# Side-chain swaps in a minibinder against a DUF4304 protein

A leucine on a loop of the target lay against both helices of a 73-residue minibinder. The target was a bacterial DUF4304 domain-containing protein, and the rest of its site mixed nonpolar side chains with acidic ones and accessible backbone. All structures and binding changes described here were computed from predicted interfaces, not measured.

Target sequence: MTKDDFKTQFNQSAKMVGFERAFGGWFKESPECIVVLDLQKSNFADRFELNIKIYVQRMFAMHYSINKDLVKKDVGDLFRRQPATYDDIFSFEKSIDRTSRVEKLNEFFKEFVAPFTNEALSIAGIRKLAAIREIALLAAVEKELDTL

Starting binder sequence: MTEEEKKKAIDALNNFLTKLFNLIQNIFFPYVRDDSGGLSAKEPEEIKKDFFDKLFAIIDEITEKGVKKILAA

Here is the predicted structure of the unmutated complex.
Amino acid sequence: MTKDDFKTQFNQSAKMVGFERAFGGWFKESPECIVVLDLQKSNFADRFELNIKIYVQRMFAMHYSINKDLVKKDVGDLFRRQPATYDDIFSFEKSIDRTSRVEKLNEFFKEFVAPFTNEALSIAGIRKLAAIREIALLAAVEKELDTL
Amino acid sequence: MTEEEKKKAIDALNNFLTKLFNLIQNIFFPYVRDDSGGLSAKEPEEIKKDFFDKLFAIIDEITEKGVKKILAA
Repeated sequence: MTKDDFKTQFNQSAKMVGFERAFGGWFKESPECIVVLDLQKSNFADRFELNIKIYVQRMFAMHYSINKDLVKKDVGDLFRRQPATYDDIFSFEKSIDRTSRVEKLNEFFKEFVAPFTNEALSIAGIRKLAAIREIALLAAVEKELDTL
Repeated sequence: MTEEEKKKAIDALNNFLTKLFNLIQNIFFPYVRDDSGGLSAKEPEEIKKDFFDKLFAIIDEITEKGVKKILAA
């Protein structure tokens, strides 16, 4: 499976769970949050890294609109990479059966990306994710969320 | 400083340190496992967790001290 074929499959899976492609990334939006998937090519190994970036409206007086900088320059108010259990689907250092990679990619979107990013679209959902240790909050971020 | 000026300074500090923390995560995530050559008693995910737990603590300490200093101004 080529990296271009992987990006095609990734885009298909992202669209199926409600993301729209723009600026070389994938976006979901609610009144409270913008969630970005940024598939970053590694400079260090033959692989991608998935950056999940969460932008919270009014966080430290910030106001966000969908634009290229949310993918290209900014890193989010909250940031997470893919979980360890799905790390291997992003690597091209070993030969992996194409069917197996696609199946695990679809599992990744169904079991992790969809539930995680749907919760991350609201302040209440972000608090739930923090409570179950799916994301970690800096103390200043946790305090700010209580004021929004 | 007025209360409004203090709030803007605290918002700017918090935003800066939050984005700095997340930038560090983005840049260093692939590296953090492996100054030891990979045969650590810890698994790679445990090493990443240990590094970021320490980074959380440092950023939280600096932020708290900075906010206290601004509020006392």

Each mutant carried swaps in the binder and was compared with the baseline, the best design up to that point.

## The Phe60 and Leu138 loops

Asn14Phe replaced a first-helix asparagine that rested against target Phe60. Versus the baseline, the mutant was predicted to bind far worse. It could not be placed reliably on the target, so its contacts were unknown. The ring may have been too bulky for a spot that had held a small amide.

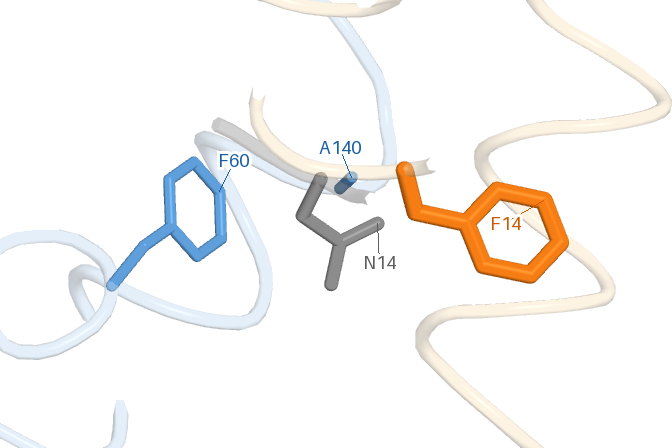
Asn14Phe overlaid on the baseline pose near target Phe60 and Ala140, with the old side chain gray, the new one orange and target residues blue. The close-ups each come from a single predicted structure, whose polar contacts are dashed; the text follows the consensus of the predictions, so the two can differ.

Phe29Val and Phe56Ala shrank a ring on each helix. Binder Phe29 had only grazed target Arg81, while Phe56 had covered target Ala136, Leu137 and Leu138. Following these swaps, the modelled complex was far less stable, and no dependable pose emerged. Lost nonpolar cover over the Leu138 loop was a likely cause, although neither swap was tested alone.

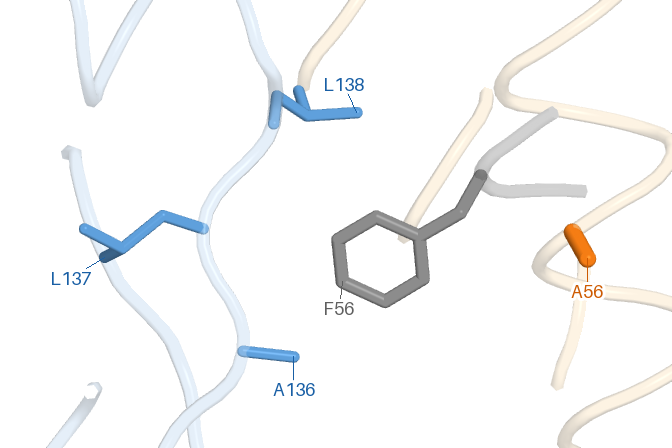
Phe56Ala overlaid on the baseline pose, beside target Ala136, Leu137 and Leu138.

Asp11Ala came with Phe21Ile, both in the first helix. The aspartate had touched target Phe60 near the like-charged Glu144, and the phenylalanine had leaned on target Leu138. In this mutant, predicted target binding was diminished. Both new residues kept those packing partners, but the binder shifted and its Ile59 lost target Leu138. Poorer packing may have outweighed any relief of charge repulsion.

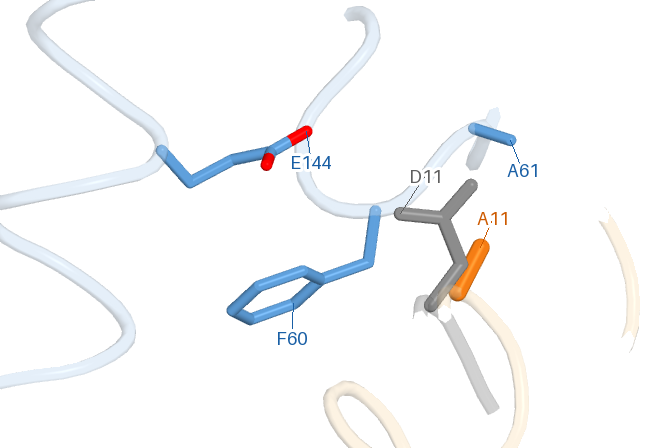
Asp11Ala with target Phe60, Ala61 and Glu144.

Phe21Leu and Phe56Leu exchanged the binder rings that met target Leu138 for leucines. Following the pair, computed binding to the target was greatly reduced. The mutant had no well-defined placement. Leucine is hydrophobic too, so the size or flat shape of at least one ring probably mattered.

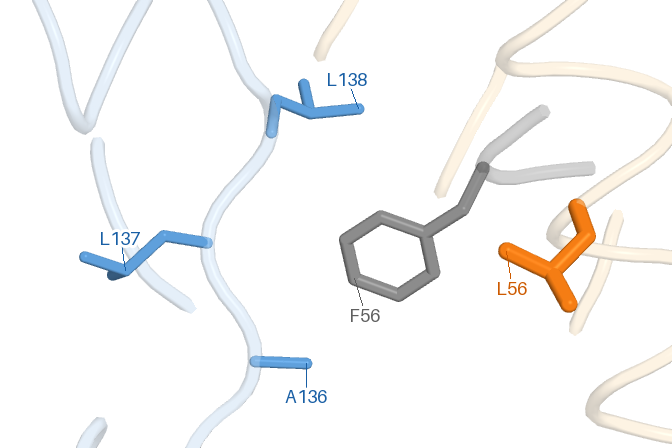
Phe56Leu superimposed on the baseline pose, with target Ala136, Leu137 and Leu138.

## The Phe44 edge and the strand at Phe79

Asp34Gly, late in the binder's first helix, was paired with Pro44Ile, early in its second. Neither old residue had a steady contact with the target. With both introduced, the predicted affinity rose sharply, and this mutant became the baseline.

The new residues made no lasting contact either. Elsewhere, binder Pro30 reached target Phe44 and binder Lys19 reached target Val75, while binder Arg33 came near the like-charged target Arg47. Glycine and proline strongly affect backbone shape, so the swaps may have adjusted how the helices sat, but the contacts alone did not explain so large a gain.

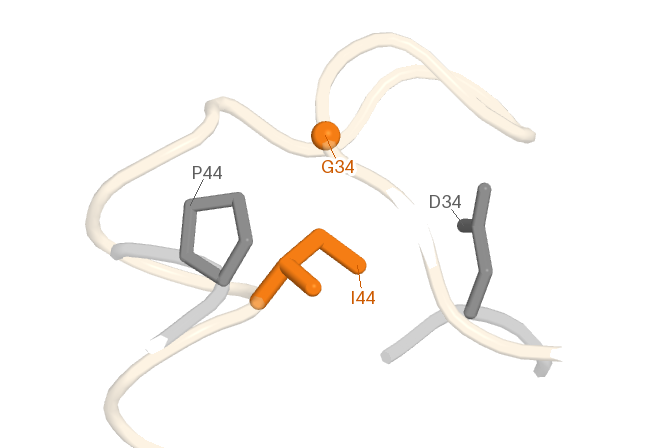
Asp34Gly and Pro44Ile, with the earlier binder laid onto the mutant's pose and no target residue near enough to draw.

Pro30Asp changed the first-helix proline that now lay against target Phe44. Versus the baseline, it was predicted to bind better, and it was carried forward. The aspartate kept that contact and formed hydrogen bonds to target Ser42 and the backbone of Asn43. These bonds, perhaps helped by removing a proline from a helix, seemed to outweigh the nearby negative charge of target Glu49.

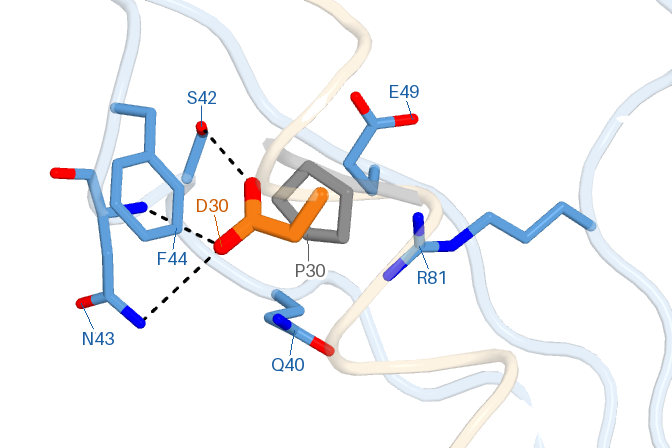
Pro30Asp with target Ser42, Asn43, Phe44 and Glu49.

Phe21Ile was next combined with Asn22Ile. Binder Phe21 had rested on target Leu138, while Asn22 had touched target Val75 and Phe79 and hydrogen-bonded to the backbone of Gly76 and Asp77. Following the swaps, the computed complex was less stable. Ile21 still met target Leu138, and Ile22 lay against target Val75, Asp77, Leu78 and Phe79 without the hydrogen bonds. Nonpolar contact was possibly a poor substitute for them, though the lost ring could also have contributed.

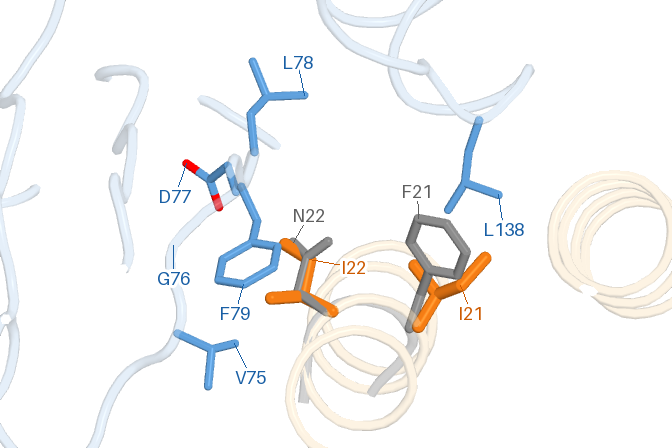
Asn22Ile and Phe21Ile with target Val75 through Phe79 and Leu138.

Asp30Asn removed the charge from the binder residue that bonded to target Ser42 and Asn43 near Glu49. In this mutant, predicted target binding was preserved, and the baseline kept Asp30. The asparagine stayed against target Phe44 but bonded to Gln40 and Arg81 instead. This polar patch apparently offered alternative partners, so a negative charge was not required.

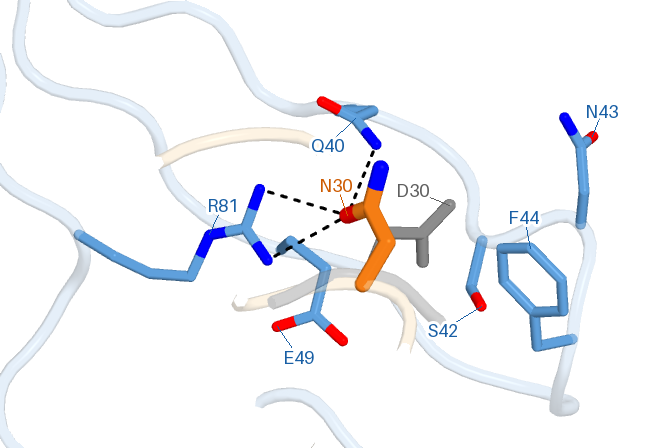
Asp30Asn with target Gln40, Ser42, Phe44 and Arg81.

Asp11Asn and Asn22Ser neutralized the binder acid near target Glu144 and shortened the amide that bonded to the target backbone at Gly76 and Asp77. Following these swaps, modelled binding was reduced. Asn11 still touched target Phe60. Ser22 kept target Val75 and the Gly76 bond but lost Asp77 and Phe79. Serine was probably too short to span the site, although its effect was not isolated.

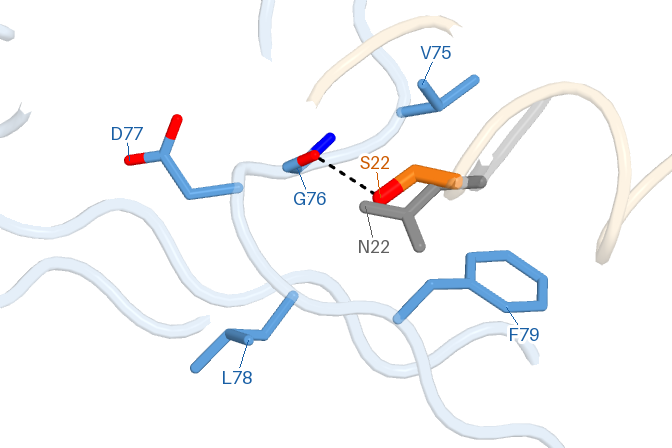
Asn22Ser with target Val75, Gly76, Asp77 and Phe79.

Tyr31Val put a small branched side chain in place of a binder ring that lay against target Phe44. With valine introduced, the predicted affinity held about steady, and the swap was not retained. Valine reached the same target residue, which suggested that modest nonpolar contact was enough here.

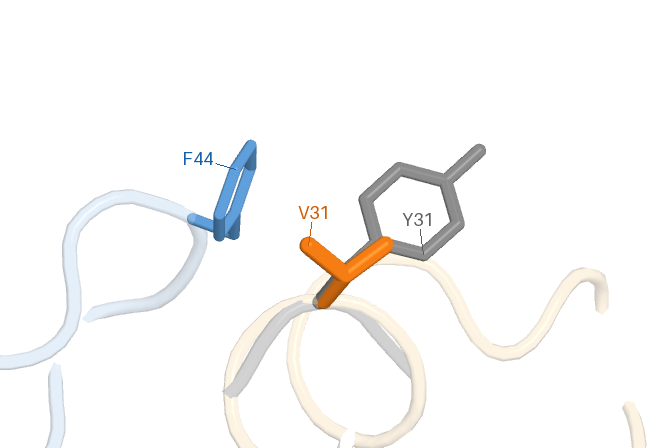
Tyr31Val beside target Phe44.

Tyr31Phe removed the hydroxyl from that same binder ring, and Asp35Thr replaced an acid one turn along that had no steady target partner. Versus the baseline, the mutant was expected to bind better, and both swaps were kept. Phe31 and Thr35 each touched target Phe44, and binder Phe56 regained target Ala136, a contact lost when Asp30 came in. Threonine's methyl group may have extended the nonpolar surface around the target ring, but the credit belonged to the pair.

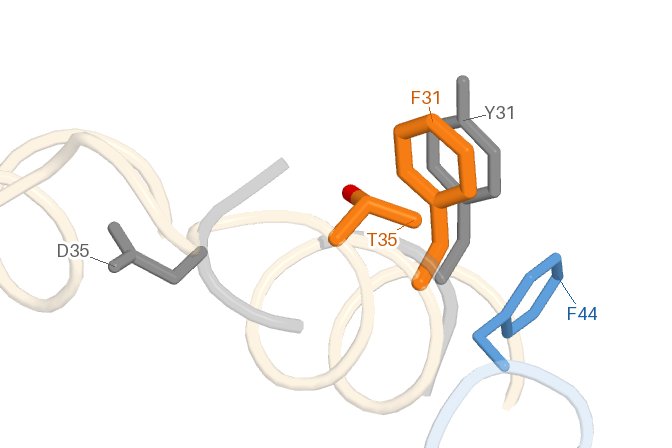
Tyr31Phe and Asp35Thr beside target Phe44.

## The Asp74 and Asp77 patch and its neighbouring loops

Asn14Trp placed the largest aromatic side chain where the binder's asparagine met target Phe60. Following the swap, the predicted complex was much less stable. Tryptophan touched target Phe60 and also Ala140, yet packing was lost between binder Lys19 and target Val75, binder Phe56 and target Ala136, and binder Asp60 and target Ala139. As suspected for phenylalanine here, extra bulk may have kept the rest of the binder from seating.

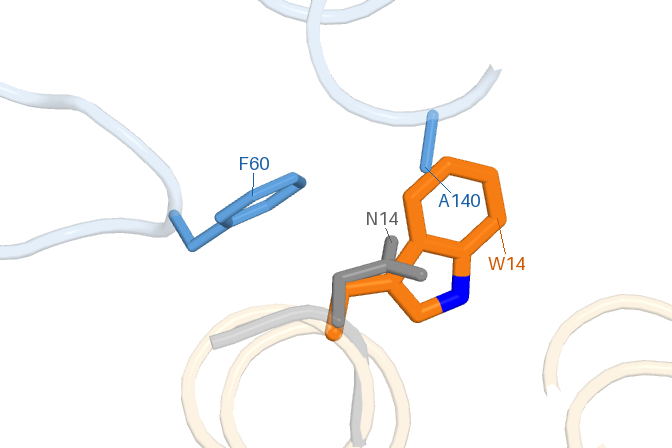
Asn14Trp with target Phe60 and Ala140.

Asp11Ile was paired with the second-helix swap Ile59Tyr. The aspartate had sat by target Phe60 and Glu144, and the isoleucine against target Leu138. In this mutant, computed target binding was greatly diminished. Ile11 kept target Phe60, but Tyr59 only brushed target Leu138, which also lost binder Thr18. Tyrosine may have fitted poorly around the leucine, though a cost from replacing Asp11 could not be excluded.

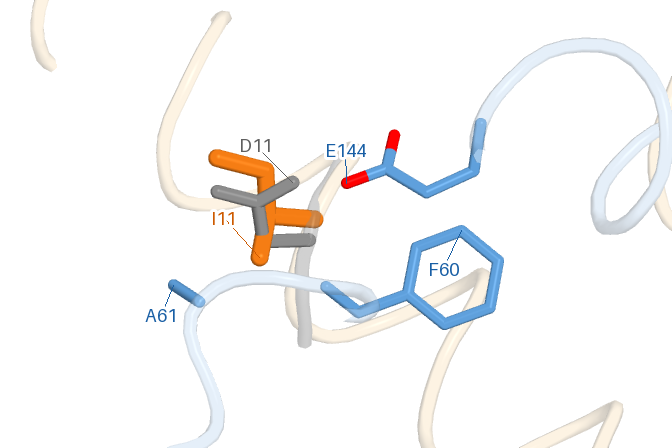
Asp11Ile with target Phe60, Ala61 and Glu144.

Asn15Tyr and Lys19Leu altered successive turns of the first helix. Asn15 had touched target Phe60 and Met62. Lys19 had lain along target Asp74 through Asp77, forming salt bridges with both aspartates and a hydrogen bond to target Tyr64. Following the swaps, predicted binding was sharply reduced. Tyr15 kept the asparagine's partners, whereas Leu19 merely skimmed target Val75 and Gly76. Leaving the acidic patch without a positive partner was the likelier cause.

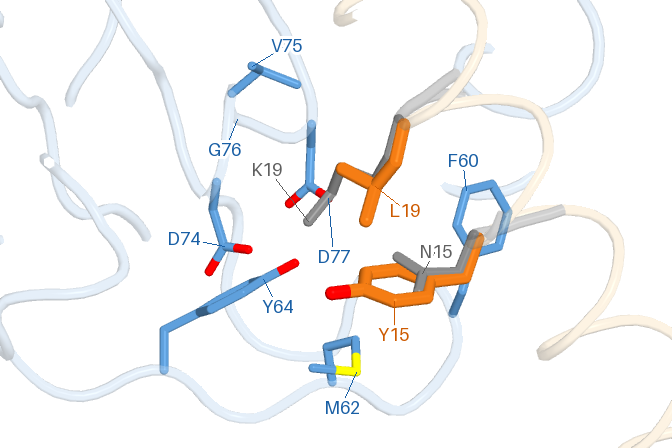
Lys19Leu and Asn15Tyr with target Phe60, Met62, Tyr64, Asp74 and Asp77.

Lys19Ile replaced the same salt-bridging lysine, while Glu45Lys reversed a second-helix charge that sat against target Ala84 and near Asp87. With both introduced, the modelled affinity fell steeply. No trustworthy pose was found, so it was unclear whether Lys45 could pair with target Asp87. The result again fitted a need for Lys19, without isolating it.

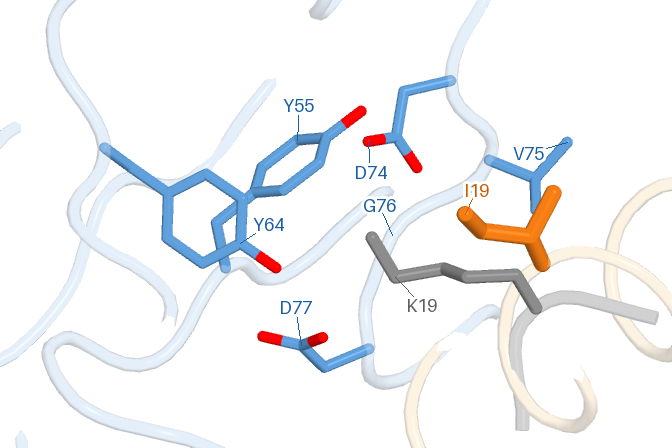
Lys19Ile overlaid on the baseline pose, with target Tyr55, Tyr64, Asp74 and Asp77.

Asp60Ser shortened a second-helix residue that touched target Leu138 and Ala139 and hydrogen-bonded to the latter's backbone. Versus the baseline, the mutant was predicted to bind about equally well, and Asp60 stayed. Serine lost the bond and made only glancing contact with target Leu138. The bond may have been worth little, since an aspartate must give up contact with water to form it.

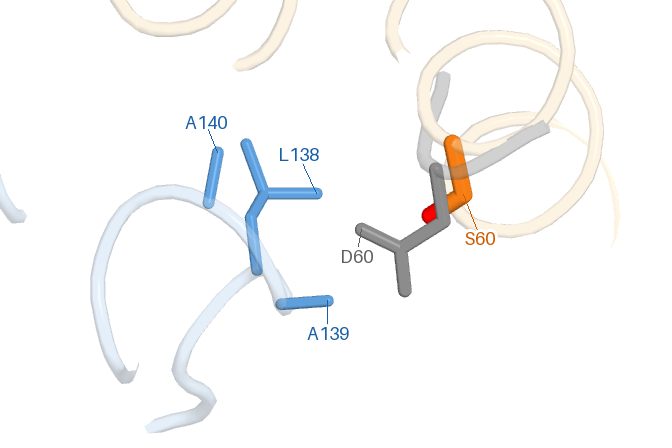
Asp60Ser with target Leu138, Ala139 and Ala140.

Asn14Ile and Phe21Trp changed binder residues that rested on target Phe60 and Leu138, respectively. Following the swaps, the computed complex was far less stable. Ile14 touched target Phe60 and Ala140, while Trp21 met target Ala136 instead of Leu138. Binder Thr18 also lost target Leu138 and Val141. Either bulkier side chain could have disturbed the fit of the first helix.

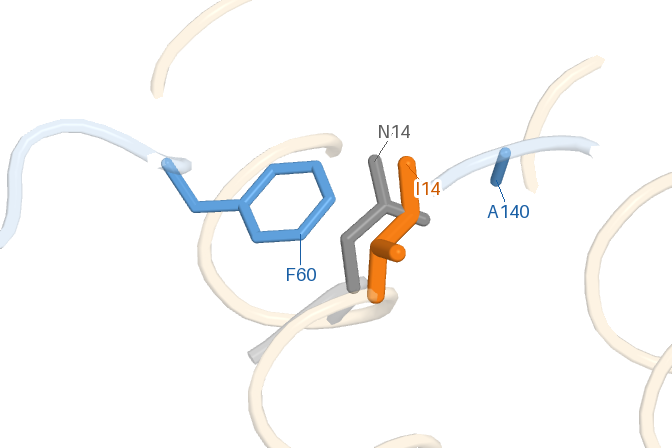
Asn14Ile with target Phe60 and Ala140.

## The whole interface

The best design carried Pro30Asp, Tyr31Phe, Asp34Gly, Asp35Thr and Pro44Ile. It was predicted to bind far better than the starting binder, and its interface was modelled with confidence.

Best binder sequence: MTEEEKKKAIDALNNFLTKLFNLIQNIFFDFVRGTSGGLSAKEIEEIKKDFFDKLFAIIDEITEKGVKKILAA

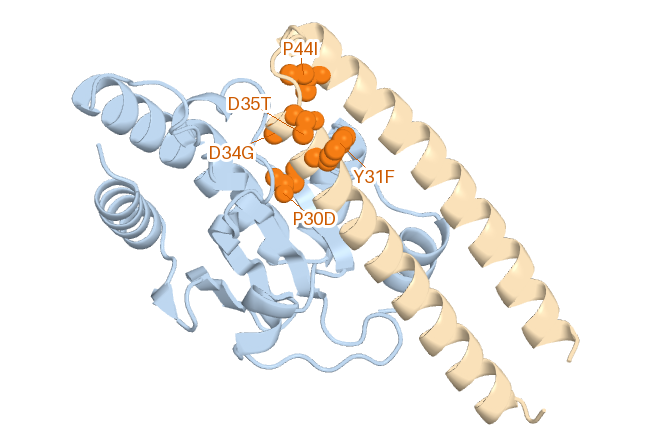
The whole final complex, with the target pale blue, the binder pale orange and side chains that differ from the start shown as orange spheres.

The predictions favored a polar center on the binder, with lysine at 19 facing target Asp74 and Asp77 and asparagine at 22 bonding to the adjacent target backbone. Around target Leu138 they favored phenylalanines at binder positions 21 and 56 and isoleucine at 59. All these preferences came from paired swaps, so the share of each position remained uncertain.

Near target Phe44, the favored binder had a hydrogen-bonding aspartate or asparagine at 30, and phenylalanine at 31 together with threonine at 35. Glycine at binder position 34 and isoleucine at 44 were strongly favored as a pair, despite making no steady contact. Binder positions 31 and 60 tolerated smaller side chains.

The predictions disfavored large rings in place of binder Asn14, aliphatic replacements for Lys19 or Asn22, and resizing the side chains around target Leu138. No mutant that replaced binder Asp11 came out ahead, despite its like-charged neighbour. Overall, they favored keeping the central salt bridges, backbone bonds and close nonpolar fit while adding contact around target Phe44.